# Side-chain requirements of a minibinder against a bacterial DUF2283 domain-containing protein

The surface covered by the binder on this bacterial DUF2283 domain-containing protein consisted of β-strands and their adjoining loops, where a hydrophobic patch lay among polar and mostly acidic charged residues. The binder was a 74-residue miniprotein. All structures were computed, and every outcome was judged from the modelled interface rather than measured.

Target sequence: MKLKYDSTVDALYISFKKGPTQVTTVRFTEDVAIDLGPKEDIVGIEILSASEHLDFLKKKPTVHLENLKAV

Starting binder sequence: SLSDETAIIIVERTLKKGGGPQAALGFLLRVYGDYSEREAIERARSLFRRERERKGSPEVDEIIDFMERKLREL

A model of the two together, with the target as the first chain:
Amino acid sequence: MKLKYDSTVDALYISFKKGPTQVTTVRFTEDVAIDLGPKEDIVGIEILSASEHLDFLKKKPTVHLENLKAV
Amino acid sequence: SLSDETAIIIVERTLKKGGGPQAALGFLLRVYGDYSEREAIERARSLFRRERERKGSPEVDEIIDFMERKLREL
């Protein structure tokens, strides 16, 4: 899982799948879209105007990971 | 990576907010980061030429003109 923020355009991409994958993009709101793979697996999430929607980008961004374990 | 639709939205918003075509092109070069600069600009120009035919806008015209100028400089 990768978080990639482009500050020049204020866009955040959250990637859940490695490598190139054919996707269908489903726009949930004007600023939020979900990229689905051929089996409807979640490939990524696109967030526009990300600093307006995500408070953690406004200061020193941090990510807390709780209970993540390989299953 | 970001979809073509989302890349178009980002460029249009950048230009509407006065960010300038250089910032918008910088973003597009990052979208096409696996290509040479010339190839990236050519691919981005093709995308925006199709968007102009689908639904024209001043922002789409502006970024196309800017990309064409950049290609002449390479």

Initially, the binder's N-terminal loop lay against target Tyr13, Thr25 and Glu46. Its first helix covered target Val9 and Leu48 and formed salt bridges with Arg27, Glu30 and Asp31, while its second helix reached target Asp6, Thr8 and Val9. Each candidate was made from, and compared with, the best design so far, termed the baseline.

## 1. E5L and I9T

Predicted affinity fell with E5L and I9T, both in the first helix. Glu5 had formed a salt bridge with target Arg27, and Ile9 had rested on target Leu48. The candidate could not be placed reliably, so the loss of charge and hydrophobic surface offered only a plausible explanation. The starting design remained the baseline.

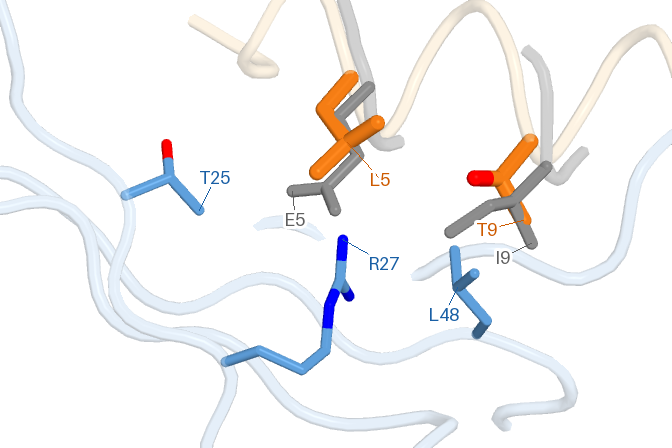
E5L and I9T near target Thr25, Arg27 and Leu48, with old side chains gray, new ones orange and target residues blue. Dashes in these pictures mark polar contacts in a single prediction; the discussion ignores those that don't recur across predictions.

## 2. R13T and F27N

Combining R13T with F27N had a large negative predicted effect. In the first helix, Arg13 had paired with target Glu30 and Asp31 and hydrogen-bonded to Ser49; in the second, Phe27 had covered target Val9. Small, neutral, polar residues presumably served neither role, although the candidate's binding geometry was too uncertain to confirm this.

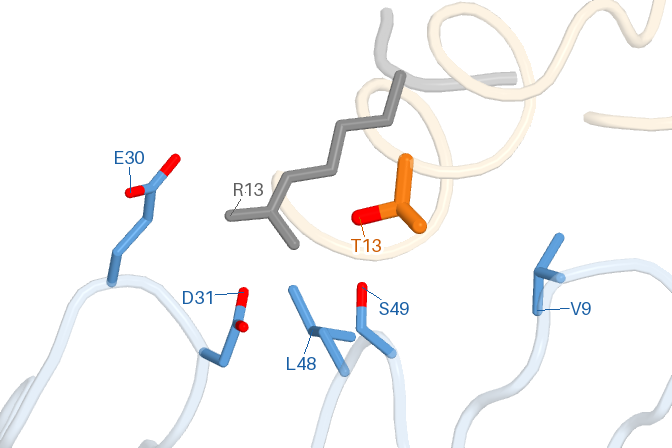
R13T with target Val9, Glu30, Asp31, Leu48 and Ser49.

## 3. L2F

With L2F in the N-terminal loop, predicted affinity rose sharply. Leu2 had contacted target Tyr13 and Glu46, whereas Phe2 reached Ala11 and Leu12 as well. The broad aromatic ring probably covered these strand residues more completely, outweighing the loss of packing between binder Ser3 and target Thr25. This candidate became the baseline.

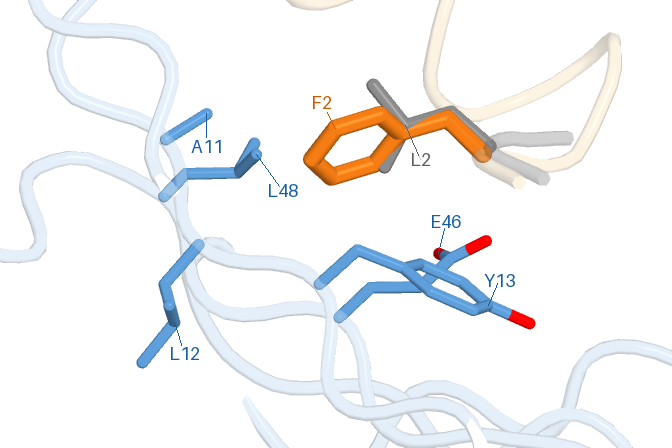
L2F with target Ala11, Leu12, Tyr13, Glu46 and Leu48.

## 4. A7I and G19K

The predicted effect of A7I and G19K was positive. Position 7, in the first helix, made no persistent target contact with either side chain. In the following loop, Lys19 gained a hydrogen bond to the backbone of target Thr8, where glycine had made none. Binder Ser3 also exchanged a hydrogen bond with target Thr25 for packing. Lysine's reach may have helped, but a contribution from Ile7 could not be excluded. Both replacements were carried forward.

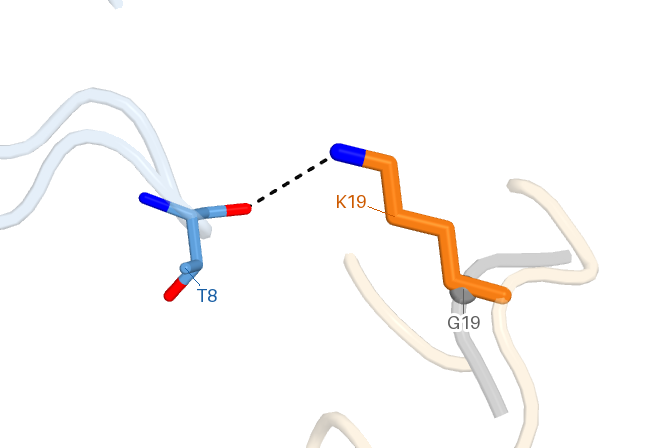
G19K beside target Thr8.

## 5. R13D

The charge reversal R13D lowered predicted affinity. Arg13 had bridged to target Glu30 and Asp31, but Asp13 found no lasting partner, consistent with a short acidic side chain being repelled by an acidic loop. Binder Ile9 also left target Leu48, and binder Arg30 lost its hydrogen bond to target Thr8. Arginine was retained.

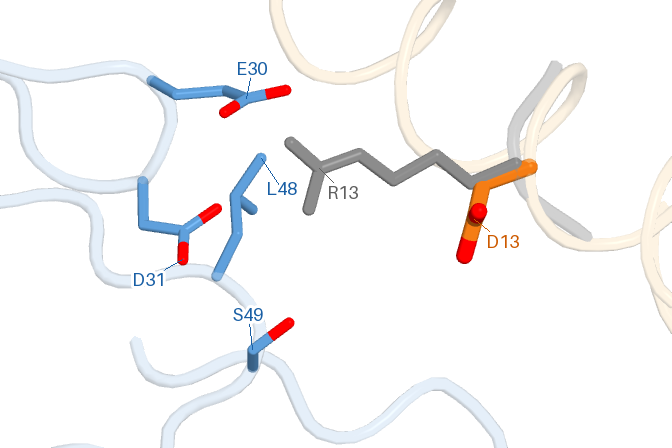
R13D with target Glu30, Asp31, Leu48 and Ser49.

## 6. I9M and R30N

Predicted affinity fell when I9M was paired with R30N. Met9 kept the contact with target Leu48 and added Arg27, although binder Glu5 lost its salt bridge there. In the second helix, Asn30 only grazed target Lys4 and Asp6, giving up arginine's salt bridge to Asp6 and hydrogen bond to Thr8. These polar losses apparently outweighed the gains, which included new contacts from binder Ile10 and Arg13.

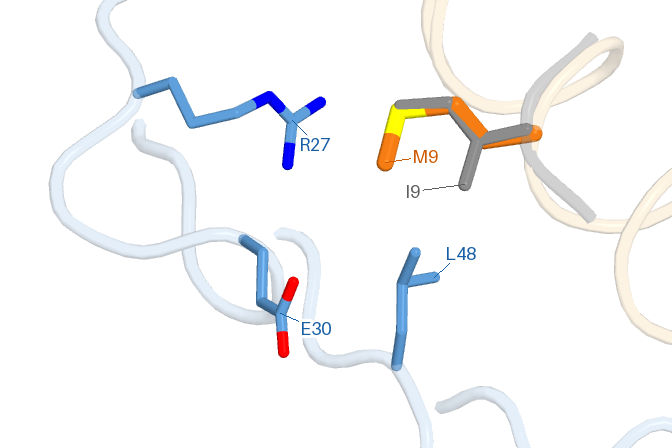
I9M near target Arg27, Glu30 and Leu48.

## 7. S1G and A23I

The replacements S1G and A23I raised predicted affinity. Gly1 preserved serine's backbone hydrogen bond to target Tyr13, an interaction that required no side chain. In the second helix, Ile23 brushed target Thr8 and Val9, where alanine had made no consistent contact. Such modest differences did not clearly explain the gain or assign it to either replacement. Both entered the baseline.

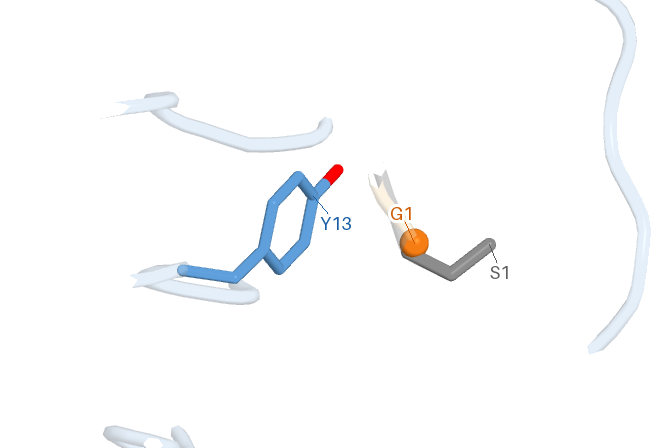
S1G beside target Tyr13.

## 8. G1M and F2L

Together, G1M and F2L had a negative predicted effect. Met1 lost the backbone hydrogen bond to target Tyr13 and only skimmed that residue and Asp35. Leu2 held target Tyr13 and Glu46 but no longer reached Ala11 or Leu12. This reversal of candidate 3 probably contributed, while methionine's share remained unresolved.

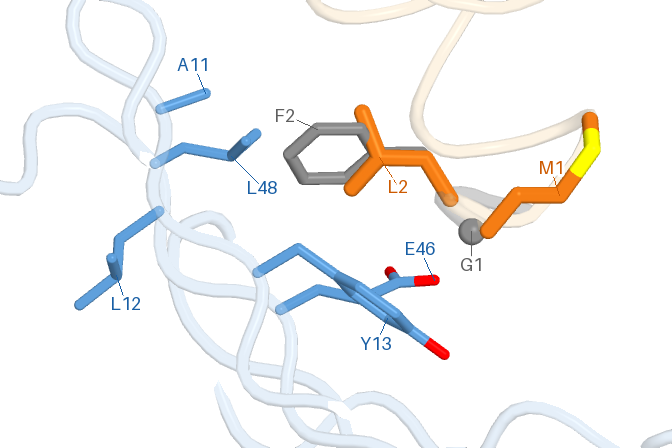
F2L and G1M with target Ala11, Leu12, Tyr13, Glu46 and Leu48.

## 9. I9L and F27Y

Predicted affinity fell steeply with I9L and F27Y. Like their predecessors, Leu9 lay against target Leu48 and Tyr27 against target Val9. Elsewhere, binder Ser3 lost its packing with target Thr25, and binder Glu5 its salt bridge to target Arg27. Altered branching or the added hydroxyl may have disturbed the fit, but the contacts did not account well for so large a decline.

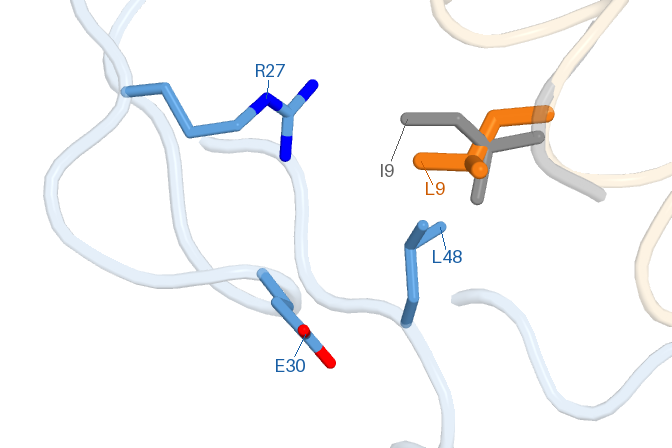
I9L near target Arg27, Glu30 and Leu48.

## 10. F2V and T14M

For F2V with T14M, the predicted effect was strongly negative. Phe2 had spanned target Ala11, Leu12, Tyr13 and Glu46, whereas Thr14, in the first helix, had only marginal contact with target Val9. No dependable model of the complex emerged. Valine was probably too short to substitute for the ring, although Met14 may also have been unfavorable.

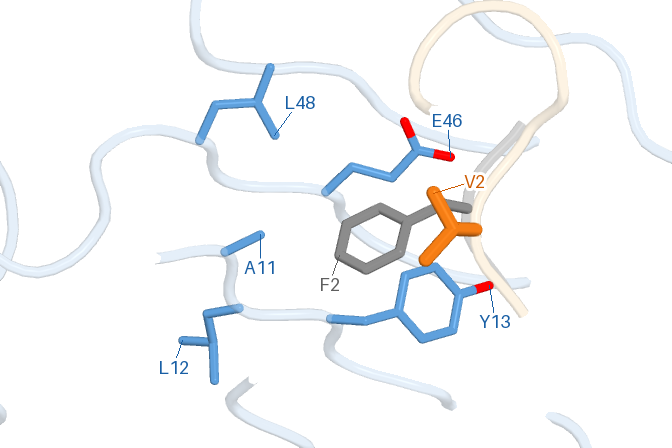
F2V with target Ala11, Leu12, Tyr13, Glu46 and Leu48.

## 11. T6Y and I10L

The first-helix replacements T6Y and I10L reduced predicted affinity. Thr6 had hydrogen-bonded to target Arg27 and Glu46. Tyr6 lost those bonds, instead packing more widely and bonding to the backbone of target Thr29, Glu30 and Val32. Leu10 kept isoleucine's contacts with target Val9, Ala11 and Leu48. Binder Gly1 lost its bond to target Tyr13, suggesting that the additional contacts came at the cost of a shifted N-terminus.

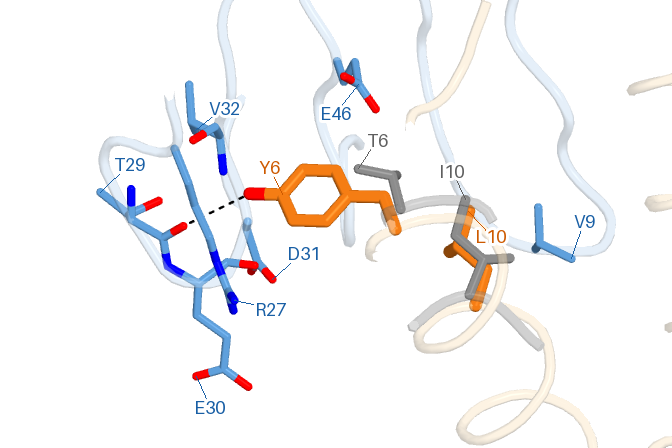
T6Y and I10L with target Val9, Arg27, Thr29 to Val32, and Glu46.

## 12. I9Y

On its own, I9Y had a negative predicted effect. Tyr9 maintained packing against target Leu48 and added a hydrogen bond to Glu30, but the salt bridge between binder Glu5 and target Arg27 disappeared. The same loss had accompanied Met9 and Leu9, suggesting that isoleucine's compact, branched shape best accommodated the neighboring ion pair.

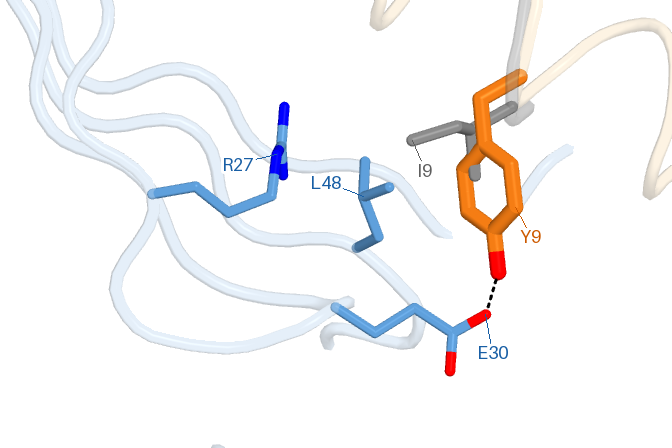
I9Y near target Arg27, Glu30 and Leu48.

## 13. G1M and T6R

Predicted affinity fell for the candidate carrying G1M and T6R. Met1 again traded the backbone bond to target Tyr13 for glancing contacts. Arg6 bonded to the backbone of target Thr29 and Glu30, but lost threonine's hydrogen bonds and placed a positive charge close to target Arg27. Either that repulsion or the lost bonds could have been responsible.

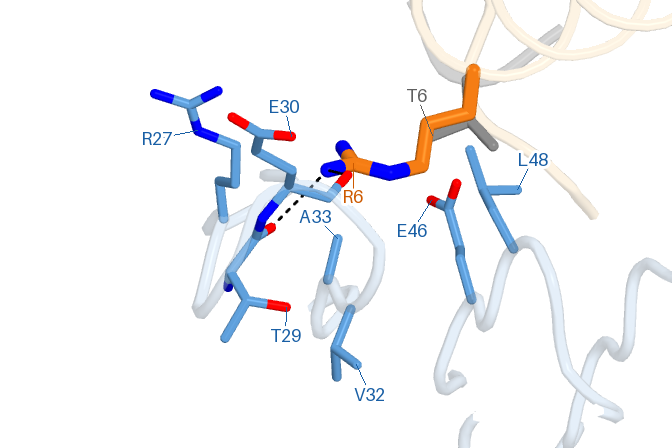
T6R with target Arg27, Thr29, Glu30, Val32, Ala33, Glu46 and Leu48.

## 14. I10F and K19Y

With I10F and K19Y, predicted affinity dropped markedly. Phe10 retained target Val9 and Leu48 but lost Ala11, and Tyr19 did not replace lysine's bond to target Thr8. Binder Gly1 lost its bond to target Tyr13, while binder Thr6 and Ile9 stopped packing against target Glu46 and Leu48, respectively. Despite new contacts with target Arg27 and Glu30, the pattern suggested that the bulkier Phe10 displaced the helix, though its effect was not isolated.

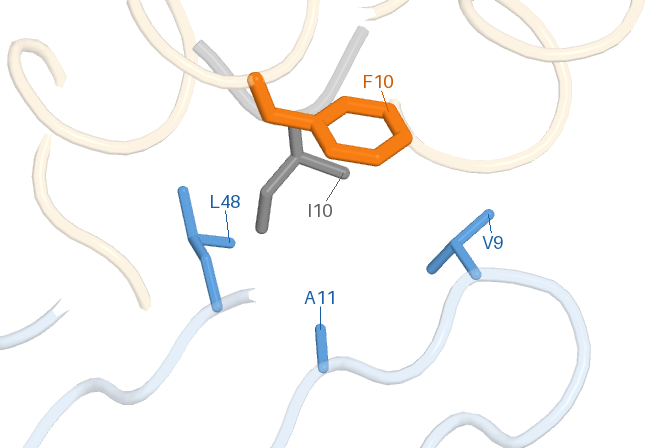
I10F with target Val9, Ala11 and Leu48.

## 15. G33S

The predicted effect of G33S was essentially neutral. Neither glycine nor serine at this loop position engaged the target consistently, which probably explained the tolerance. The baseline kept Gly33.

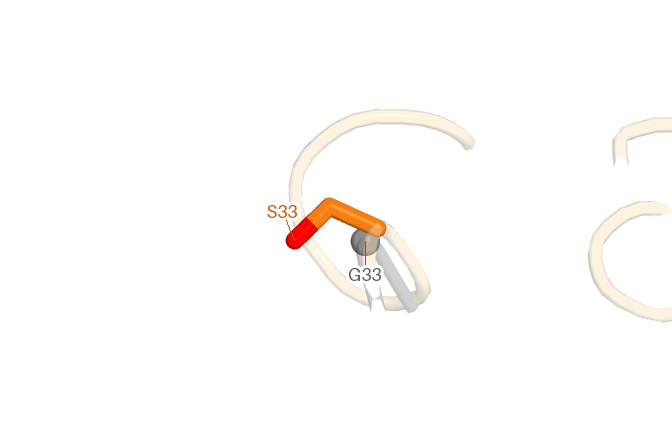
G33S, with no target residue near enough to be drawn.

## 16. D4E and I23V

Introducing D4E and I23V left predicted affinity about level. Position 4, in the first helix, remained acidic and without a stable target partner. Val23 rested against target Thr8, where isoleucine had lightly touched Thr8 and Val9, so either branched residue appeared acceptable at this edge. Neither replacement was adopted.

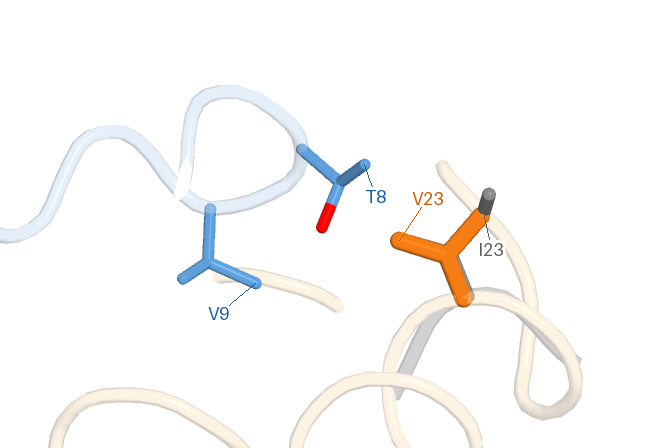
I23V beside target Thr8 and Val9.

## 17. R13D and F27L

The combination of R13D and F27L produced a large fall in predicted affinity. Asp13 lost the salt bridge to target Asp31, while Leu27 preserved contact with target Val9. Binder Ile9 separated from target Leu48, and binder Lys19 lost its bond to target Thr8. The decline exceeded that of R13D alone, hinting that the ring of Phe27 mattered, although the baselines differed.

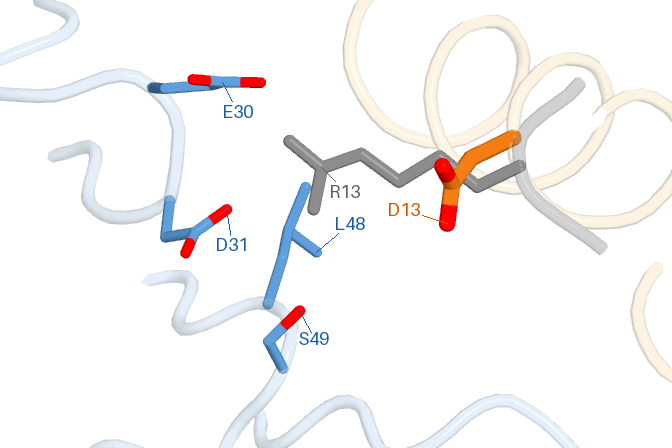
R13D near target Glu30, Asp31, Leu48 and Ser49.

## 18. F2M and I9Y

Pairing F2M with I9Y had a strongly negative predicted effect. Of phenylalanine's partners, Met2 kept only target Tyr13. Tyr9 contacted target Arg27 as well as Leu48 and bonded to the Glu30 backbone, but binder Glu5 again lost its salt bridge, and binder Thr6 left target Leu48. Reduced coverage of the strands probably compounded the penalty seen with I9Y alone.

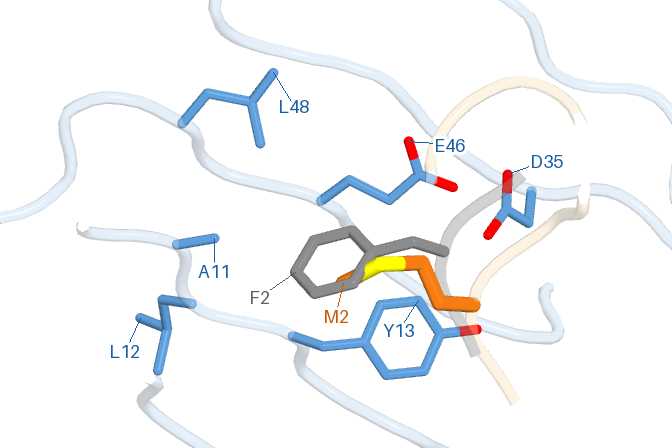
F2M with target Ala11, Leu12, Tyr13, Asp35, Glu46 and Leu48.

## The best design and the preferences of the target

Candidate 7 was the best design overall. It carried S1G, L2F, A7I, G19K and A23I, and its predicted affinity was far above that of the starting binder.

Final binder sequence: GFSDETIIIIVERTLKKGKGPQIALGFLLRVYGDYSEREAIERARSLFRRERERKGSPEVDEIIDFMERKLREL

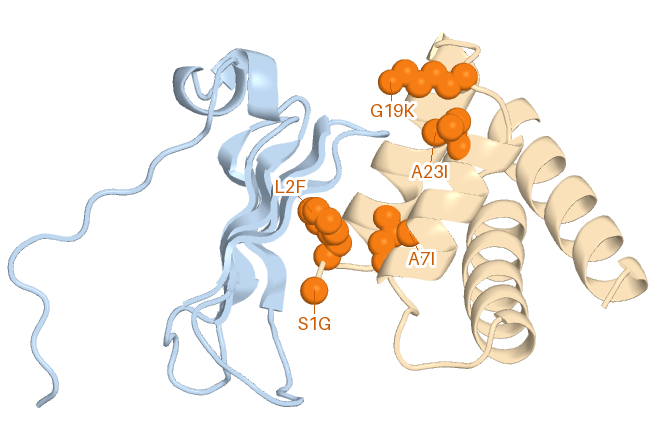
The final complex, with the target pale blue, the binder pale orange and side chains that differ from the start as orange spheres.

The predictions most clearly favored phenylalanine at binder position 2, spread across target Ala11, Leu12, Tyr13 and Glu46. Around it, they favored small residues that maintained hydrogen bonds: Gly1 to target Tyr13, Ser3 to target Glu46, and Thr6 to target Arg27 and Glu46. Binder Ile9, Ile10 and Phe27 covered the hydrophobic patch formed by target Val9, Ala11 and Leu48.

At the margins, the preferred design matched the target's charges, with binder Glu5 opposite target Arg27, Arg13 at the loop bearing target Glu30 and Asp31, and Arg30 opposite target Asp6. Binder Lys19 reached the backbone of target Thr8. Among the interface positions, only 2, 9 and 13 were varied alone, so the other preferences were less certain.

The predictions disfavored an acidic residue at binder position 13 and tyrosine at position 9, along with candidates carrying nonaromatic side chains at position 2 or bulky ones at positions 1, 6 and 10. Overall, they favored close hydrophobic coverage that left the surrounding hydrogen bonds and salt bridges intact.